# Designing a minibinder for SRP19

The binder covers a patch of signal recognition particle 19 kDa protein (SRP19) from Heterotrichida, made of two helices, a short strand and nearby loops. The surface mixes aromatic, aliphatic and charged side chains. All structures and binding outcomes here come from a model, and none has been measured.

Target sequence: MEPPNTKTWTVIYPSYLDSKHLKSEGRKVPKSISVETPTLMEISEVLTFFKLHHCLENKAYPRDILERGRVKVKLFDDSKKPLNSEISNKTQLLRKLAEYIPRLKSRMQHEETKNEPKKKNKKKNKK

Starting binder, 82 residues: GSYMSEEEMRANMTPEELAVFEKHKDAILEAYYKSRGMGAQYINTIPGLSEEERNTLRRFHSRMAFGDPIEEEMKEYDEANQ

The predicted pose of the binder on its target:
Amino acid sequence: MEPPNTKTWTVIYPSYLDSKHLKSEGRKVPKSISVETPTLMEISEVLTFFKLHHCLENKAYPRDILERGRVKVKLFDDSKKPLNSEISNKTQLLRKLAEYIPRLKSRMQHEETKNEPKKKNKKKNKK
Amino acid sequence: GSYMSEEEMRANMTPEELAVFEKHKDAILEAYYKSRGMGAQYINTIPGLSEEERNTLRRFHSRMAFGDPIEEEMKEYDEANQ
């Protein structure tokens, strides 16, 4: 195995973006911009769009896994300058991921068959 | 995991993407199939490609993952990151 040295890369977990988790359970973005059940593959596609090197890691063997996985992302060059001017910290990274994952073709196709996008139910309350 | 066949890849590539693909075909396909469908991260592992060539493949994969409407936005990001 010959991975790059990823010890300084930024680590994120799918739960950081997951609308099905409370902030006390690990979500790190506001629910209004979060995504339902994000996957490592979806995160990777967005990172590829932004041309960011990354690796997908499953830290546990299948028997002990809670299906979590994580992603390490290189946000900075060796001089500590951001590789993408719009993504210079973990918060900005998570916001971009939350913005772009819903735009994946796989999620847009899903919209037609299940979730009524308008829900009409606006009385879902927000107070 | 959904794999594209070599024929599907070629059919969806622009001339620029195809040129990179043909130049490095064996290395690209070996890395792609080793990835077992783990998204586009395999691009980072292909030996011998320049970053320009990797970015060409990244554009191909982004267009396949997001669809054609993203193409204008990709050009904007490419220019901003020059």
């Amino acid at each position: 195995m010959e991975p790059p040295n990823t010890k300084t890369w930024t680590v994120i977990y799918p739960s950081y973006l997951d609308s099905k988790h409370l902030k006390s359970e690990g979500r790190k973005v506001p629910k209004s911009i979060s995504v339902e059940t994000p996957t490592l593959m979806e995160i990777s596609e967005v990172l590829t769009f932004f041309k960011l090197h990354h690796c997908l890691e499953n830290k546990a063997y299948p028997r002990d896994i809670l299906e979590r996985g994580r992603v390490k992302v290189k946000l900075f060059d060796d001089s500590k300058k951001p590789l993408n001017s719009e993504i210079s910290n973990k918060t900005q990274l998570l916001r971009k991921l939350a913005e772009y994952i819903p735009r994946l073709k796989s999620r847009m196709q899903h919209e037609e068959t299940k979730n009524e996008p308008k829900k009409k139910n606006k009385k879902k309350n927000k107070k | 995991g959904s794999y594209m066949s070599e024929e599907e890849m070629r059919a969806n590539m622009t001339p620029e993407e195809l040129a990179v693909f043909e130049k490095h075909k064996d290395a690209i396909l070996e890395a792609y199939y080793k990835s077992r469908g783990m998204g586009a991260q395999y691009i980072n592992t292909i030996p011998g490609l320049s970053e320009e060539e990797r970015n060409t493949l990244r554009r191909f994969h982004s267009r396949m993952a997001f669809g054609d409407p993203i193409e204008e936005e990709m050009k904007e990001y490419d220019e901003a990151n020059q």

Each variant adds mutations to the running best and is compared with it. Mutations always refer to the binder.

## The helical face and its rim

Binder F66 nestles among target V46, F49, Y100, R103 and L104, and binder M74 rests on F49. Would F66M+M74K lose grip on the target?

Prediction: Yes, its grip would loosen greatly. The model cannot place the binder reliably. Losing an aromatic ring or putting a charge beside F49 could each be responsible.

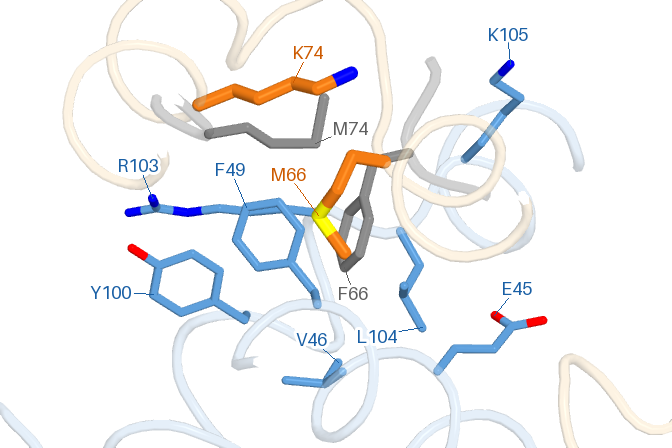
F66M+M74K near target V46, F49 and Y100, with old side chains gray, new ones orange and target residues blue. Throughout, dashed lines are the polar contacts of just the one model drawn; only those that persist from model to model count as bonds in the text.

Binder H61 grazes target E45. Binder E73 lies against target F49, hydrogen-bonds to Y100 and forms a salt bridge with R103. What would you expect from H61W+E73G?

Prediction: Expect much weaker binding, with no dependable pose. Glycine cannot make those side-chain contacts and tends to destabilize helices, though the bulky tryptophan may also matter.

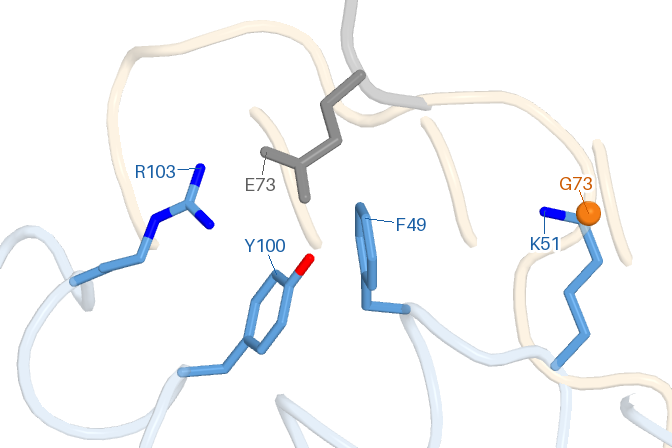
E73G, overlaid on the earlier pose, near target F49, Y100 and R103.

Does F66E alone, which swaps the ring amid target V46, F49 and L104 for a carboxylate, damage binding?

Prediction: It does; binding suffers badly, and the pose is uncertain. Despite target R103 nearby, this largely nonpolar pocket probably suits a charge poorly.

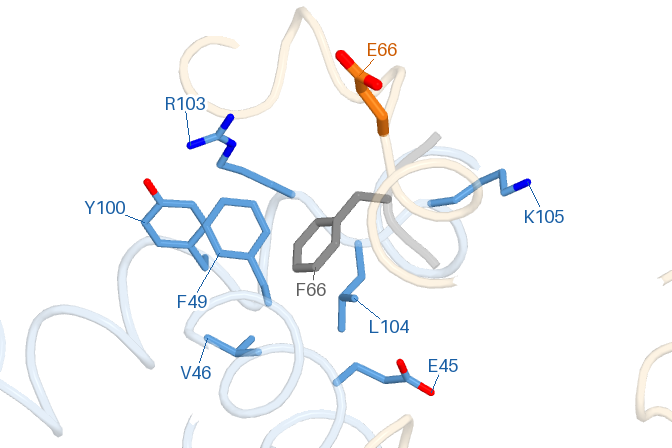
F66E, overlaid on the earlier pose, among target V46, F49, R103 and L104.

Binder R58 lies along target T48 and K51 and hydrogen-bonds to H53. Would R58N raise or lower binding?

Prediction: Lower it, most likely. No reliable pose emerges. Asparagine is probably too short to span the same residues.

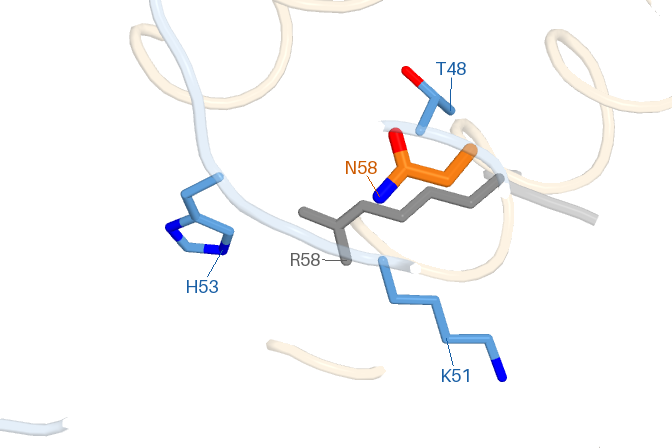
R58N beside target T48, K51 and H53.

Neither S35 nor E76 of the binder has a lasting target contact. Does S35T+E76K improve binding?

Prediction: Yes, and it becomes the running best. T35 stays clear of the target, K76 brushes target E86, and binder Q41 gains a backbone hydrogen bond to target S44. Reversing the charge near acidic E86 may help, but neither mutation is tested alone.

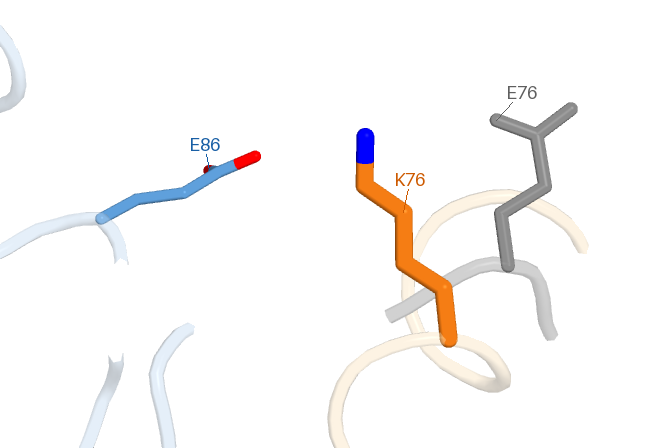
E76K near target E86.

Binder F66 fills its pocket, G67 skims target K105, and E73 engages target F49, Y100 and R103. Would F66L+G67I+E73M lose grip?

Prediction: Yes, its grip would loosen sharply. The binder's placement is unresolved. The ring, a flexible loop glycine and the salt bridge all go together, so the cause cannot be singled out.

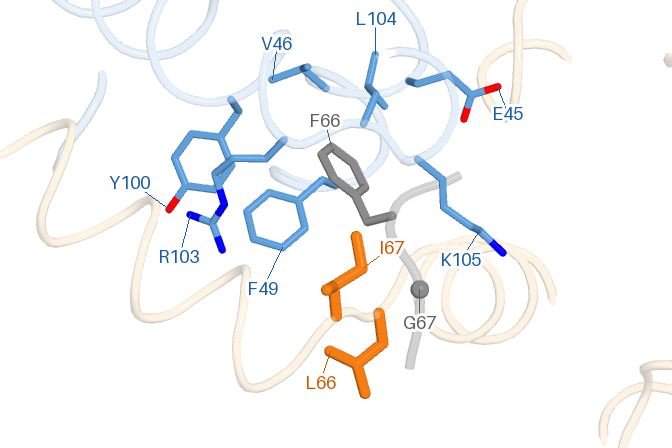
F66L and G67I, overlaid on the earlier pose, near target F49, L104 and K105.

What would you expect from F66I+E73I, which puts isoleucine at two positions touching target F49, Y100 and R103?

Prediction: Expect far weaker binding, without a trustworthy pose. Hydrophobicity alone seems insufficient, since isoleucine offers neither a flat ring nor a charge.

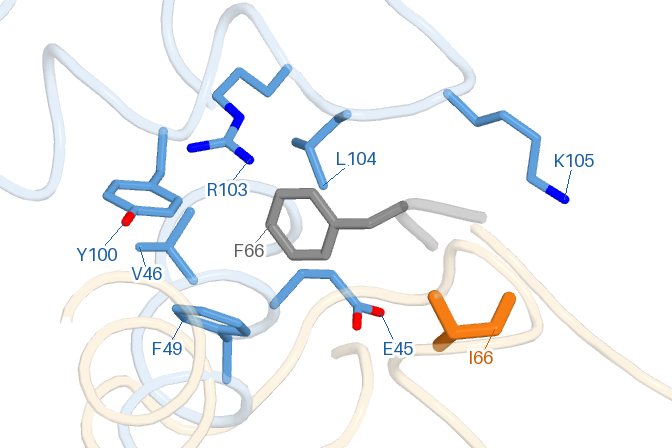
F66I, overlaid on the earlier pose, among target V46, F49 and Y100.

Binder S62 lightly touches target E45, T48 and F49. Does S62N damage binding?

Prediction: It does; binding suffers heavily, and the model settles on no pose. The larger amide may not fit this version of the interface, though the contacts do not show why.

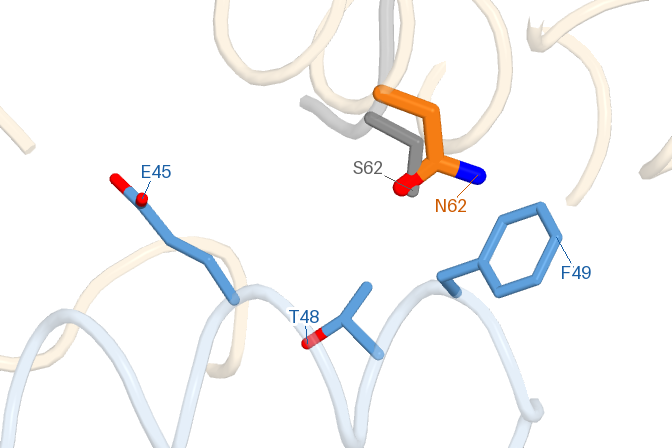
S62N beside target E45, T48 and F49.

Binder R59 sits near the like-charged target K51, and E73 still contacts target F49, Y100 and R103. Would R59V+E73I raise or lower binding?

Prediction: Lower it by a wide margin. V59 just reaches K51, and I73 keeps only F49. Binder Q41 trades its hydrogen bonds to target S44 and L56 for bonds to H54, and binder N55 leaves K51. Losing E73's polar contacts probably outweighs any relief of repulsion.

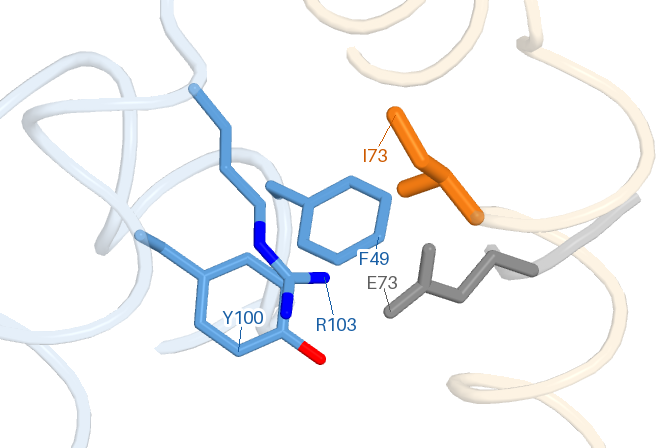
E73I beside target F49, Y100 and R103.

Binder A40 touches target T48 and bonds through its backbone to S44. Binder A65 touches target E45 and shares a backbone hydrogen bond with K105. Does A40K+A65Y improve binding?

Prediction: No, it makes binding much worse, leaving no credible pose. Where backbones approach this closely, large side chains may lack room.

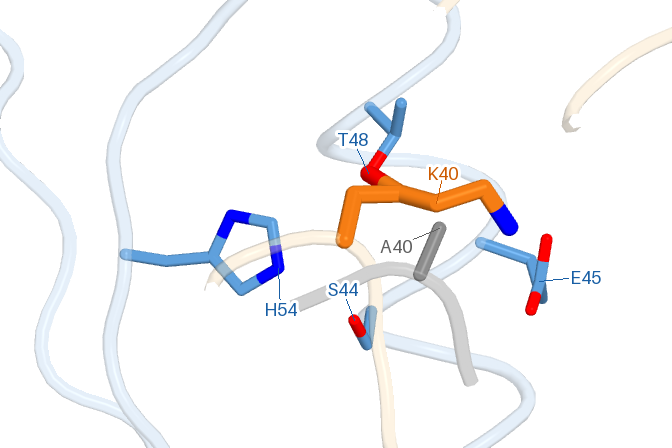
A40K near target S44, E45 and T48.

Binder E51 hydrogen-bonds to target H53, A65 meets target E45 and K105, and M74 covers target F49. Would E51H+A65E+M74W lose grip?

Prediction: Yes, its grip would loosen considerably, and the pose is undetermined. E65 could repel target E45 and W74 could crowd F49, but the three mutations cannot be separated.

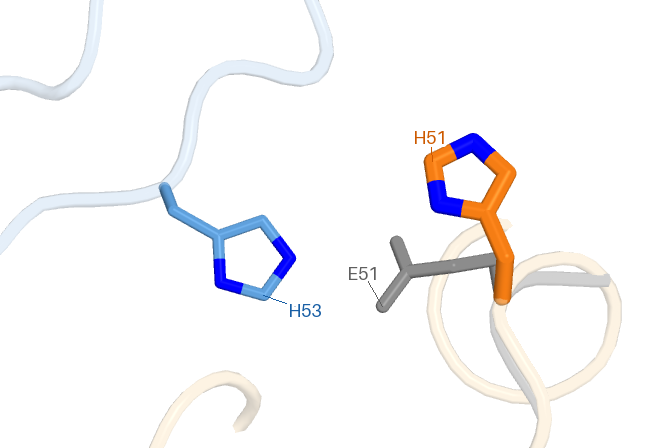
E51H, overlaid on the earlier pose, beside target H53.

What would you expect if F66S put a small hydroxyl side chain where the ring meets target V46, F49 and Y100?

Prediction: Expect much weaker binding, with no convincing placement. Serine would leave the pocket mostly empty. Taken with F66E, this suggests the ring is an anchor.

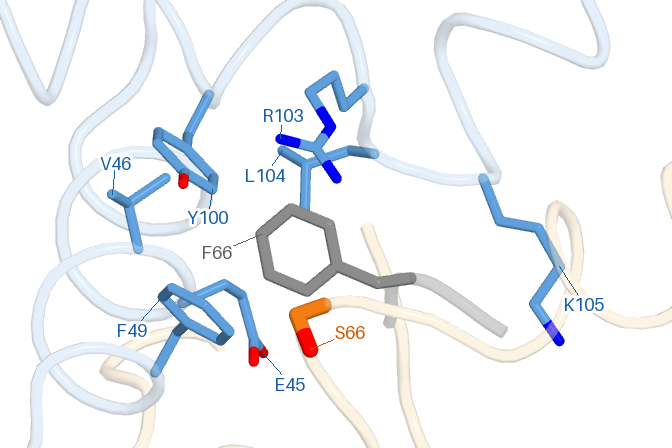
F66S, overlaid on the earlier pose, among target V46, F49 and Y100.

## The strand edge and the binder's periphery

Binder Q41 lies against target H54 and L56 and hydrogen-bonds to S44 and the L56 backbone. Binder D78 forms a salt bridge with target K51. Does Q41E+D78E damage binding?

Prediction: It does; binding suffers. E41 keeps only its L56 contacts, E78 hardly reaches K51, and binder N44 loses its bond to the H54 backbone. The added charge at 41 or the added length at 78 may disturb the fit.

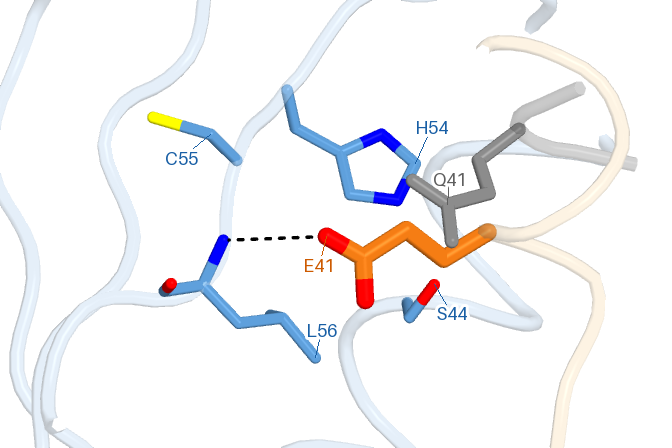
Q41E near target S44, H54 and L56.

Binder S2, in the N-terminal loop, makes no persistent target contact. Would S2P raise or lower binding?

Prediction: Raise it, most likely, so S2P joins the running best. P2 also stays off the target, so contacts do not explain the gain.

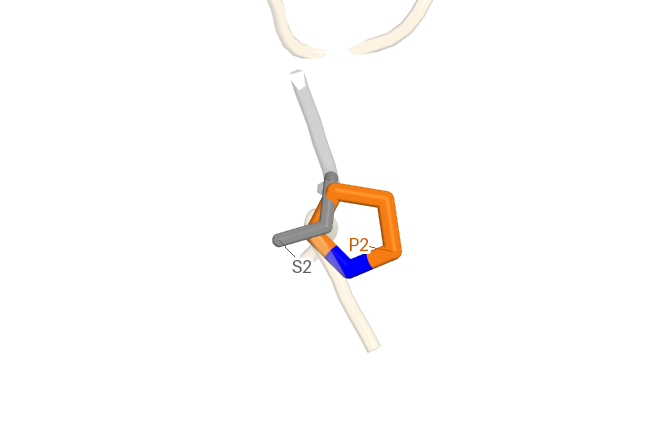
S2P, with no target residue close enough to draw.

## The H53 loop and the adjoining helix

Binder T45 has no stable target contact, while S62 now rests on target F49. Does T45N+S62N improve binding?

Prediction: No, it makes binding far worse, and the pose is unreliable. This resembles S62N alone, so T45N need not be the cause.

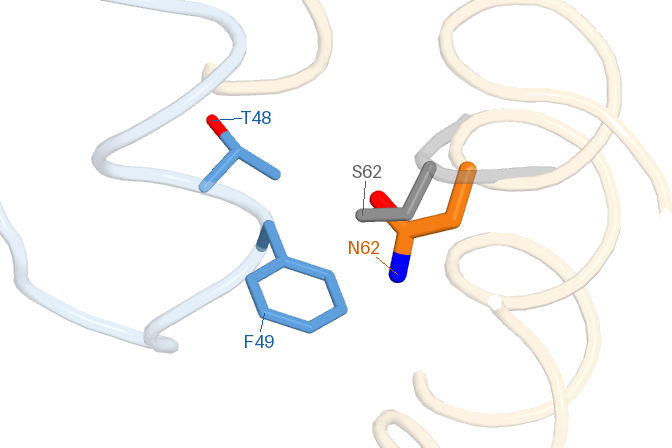
S62N beside target T48 and F49.

Binder R36 and T45 lack regular target contacts, while N44 touches target H53 and bonds to the H54 backbone. Would R36G+N44Y+T45N lose grip?

Prediction: No, its grip would tighten, and all three mutations carry forward. Y44 lies against H53 without the H54 bond, N45 grazes target P4, and G36 remains uninvolved. Binder Q41 adds contact with target C55, and binder R58 switches its hydrogen bonding from H53 to the backbone of target T48 and F49. Binder E51 and N55 lose their contacts with H53 and K51, respectively. An aromatic ring may suit H53, but its share of the gain is unknown.

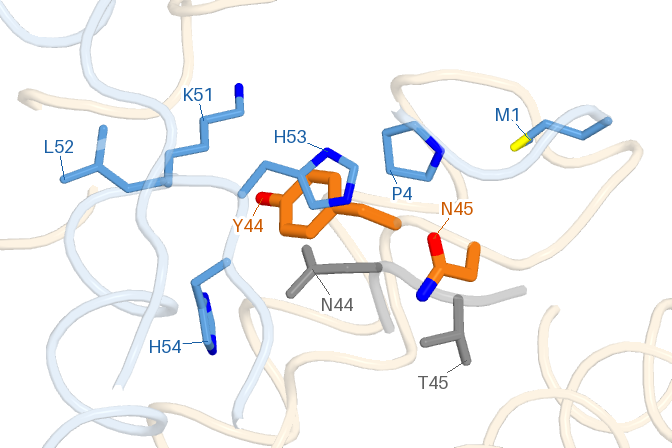
N44Y and T45N near target P4, H53 and H54.

Binder Q41 now touches target H54, C55 and L56 and bonds to the L56 backbone. Binder D78 has a backbone hydrogen bond with target K51. What would you expect from Q41I+D78E?

Prediction: Expect weaker binding, likely. I41 touches only L56, E78 scarcely meets K51, and binder A40 loses its bond to target S44. New contacts from binder M38, N55 and N81 apparently fail to compensate. Isoleucine's side chain cannot hydrogen-bond to the strand, but both Q41 variants include D78E, so either position could be responsible.

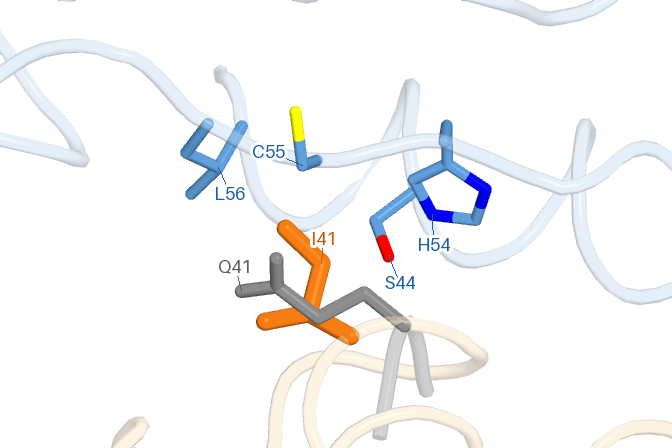
Q41I near target H54, C55 and L56.

Binder Y44 rests on target H53, and S62 is only just in contact with target T48 and F49. Does Y44W+S62N damage binding?

Prediction: It doesn't; binding improves, and both mutations are kept. W44 spreads across target T48, K51, L52, H53 and H54. N62 lies against target F49 and hydrogen-bonds to E45 and to the backbone of both residues. Binder H61 and F66 also gain contacts with E45, while Q41 leaves C55. Since S62N fared poorly earlier, the broad indole or the previous set of mutations may seat the binder so that asparagine fits. Neither mutation is isolated here.

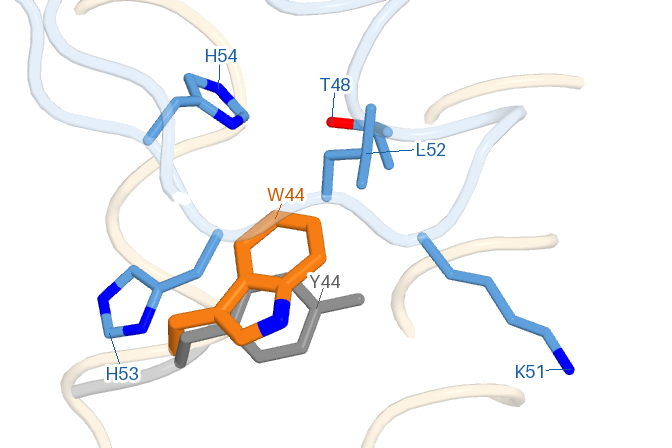
Y44W against target T48, K51, L52, H53 and H54.

## What this surface asks of a binder

The overall best carries S2P+S35T+R36G+N44W+T45N+S62N+E76K. It is predicted to bind far better than the starting design, and its modelled interface is confident.

Final sequence: GPYMSEEEMRANMTPEELAVFEKHKDAILEAYYKTGGMGAQYIWNIPGLSEEERNTLRRFHNRMAFGDPIEEEMKKYDEANQ

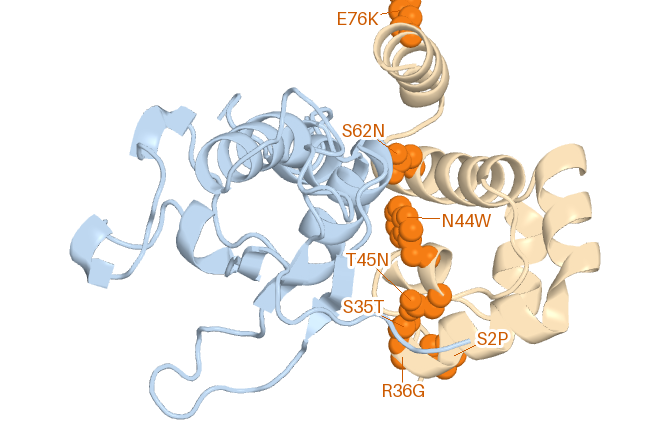
The final complex, with the target pale blue, the binder pale orange and side chains that differ from the start as orange spheres.

The predictions favor two aromatic anchors on the binder: F66 in the pocket around target V46, Y100 and L104, and W44 across the loop containing target H53. Binder I70, M74 and Y77 give target F49 a hydrophobic cover.

They also favor polar groups of the right reach. Binder E73 pairs with target Y100 and R103, and the long R58 reaches the backbone of target T48 and F49. Binder Q41 bonds to the strand at L56 and D78 pairs with target K51, though these two are only tested together. Binder N62 is favored only in the final setting, alongside W44.

The modelled results argue against replacing F66 or shortening R58. With less certainty, since other mutations came along, they also discourage removing the charge of E73, changing M74, or enlarging A40 and A65 where the binder's backbone meets the target.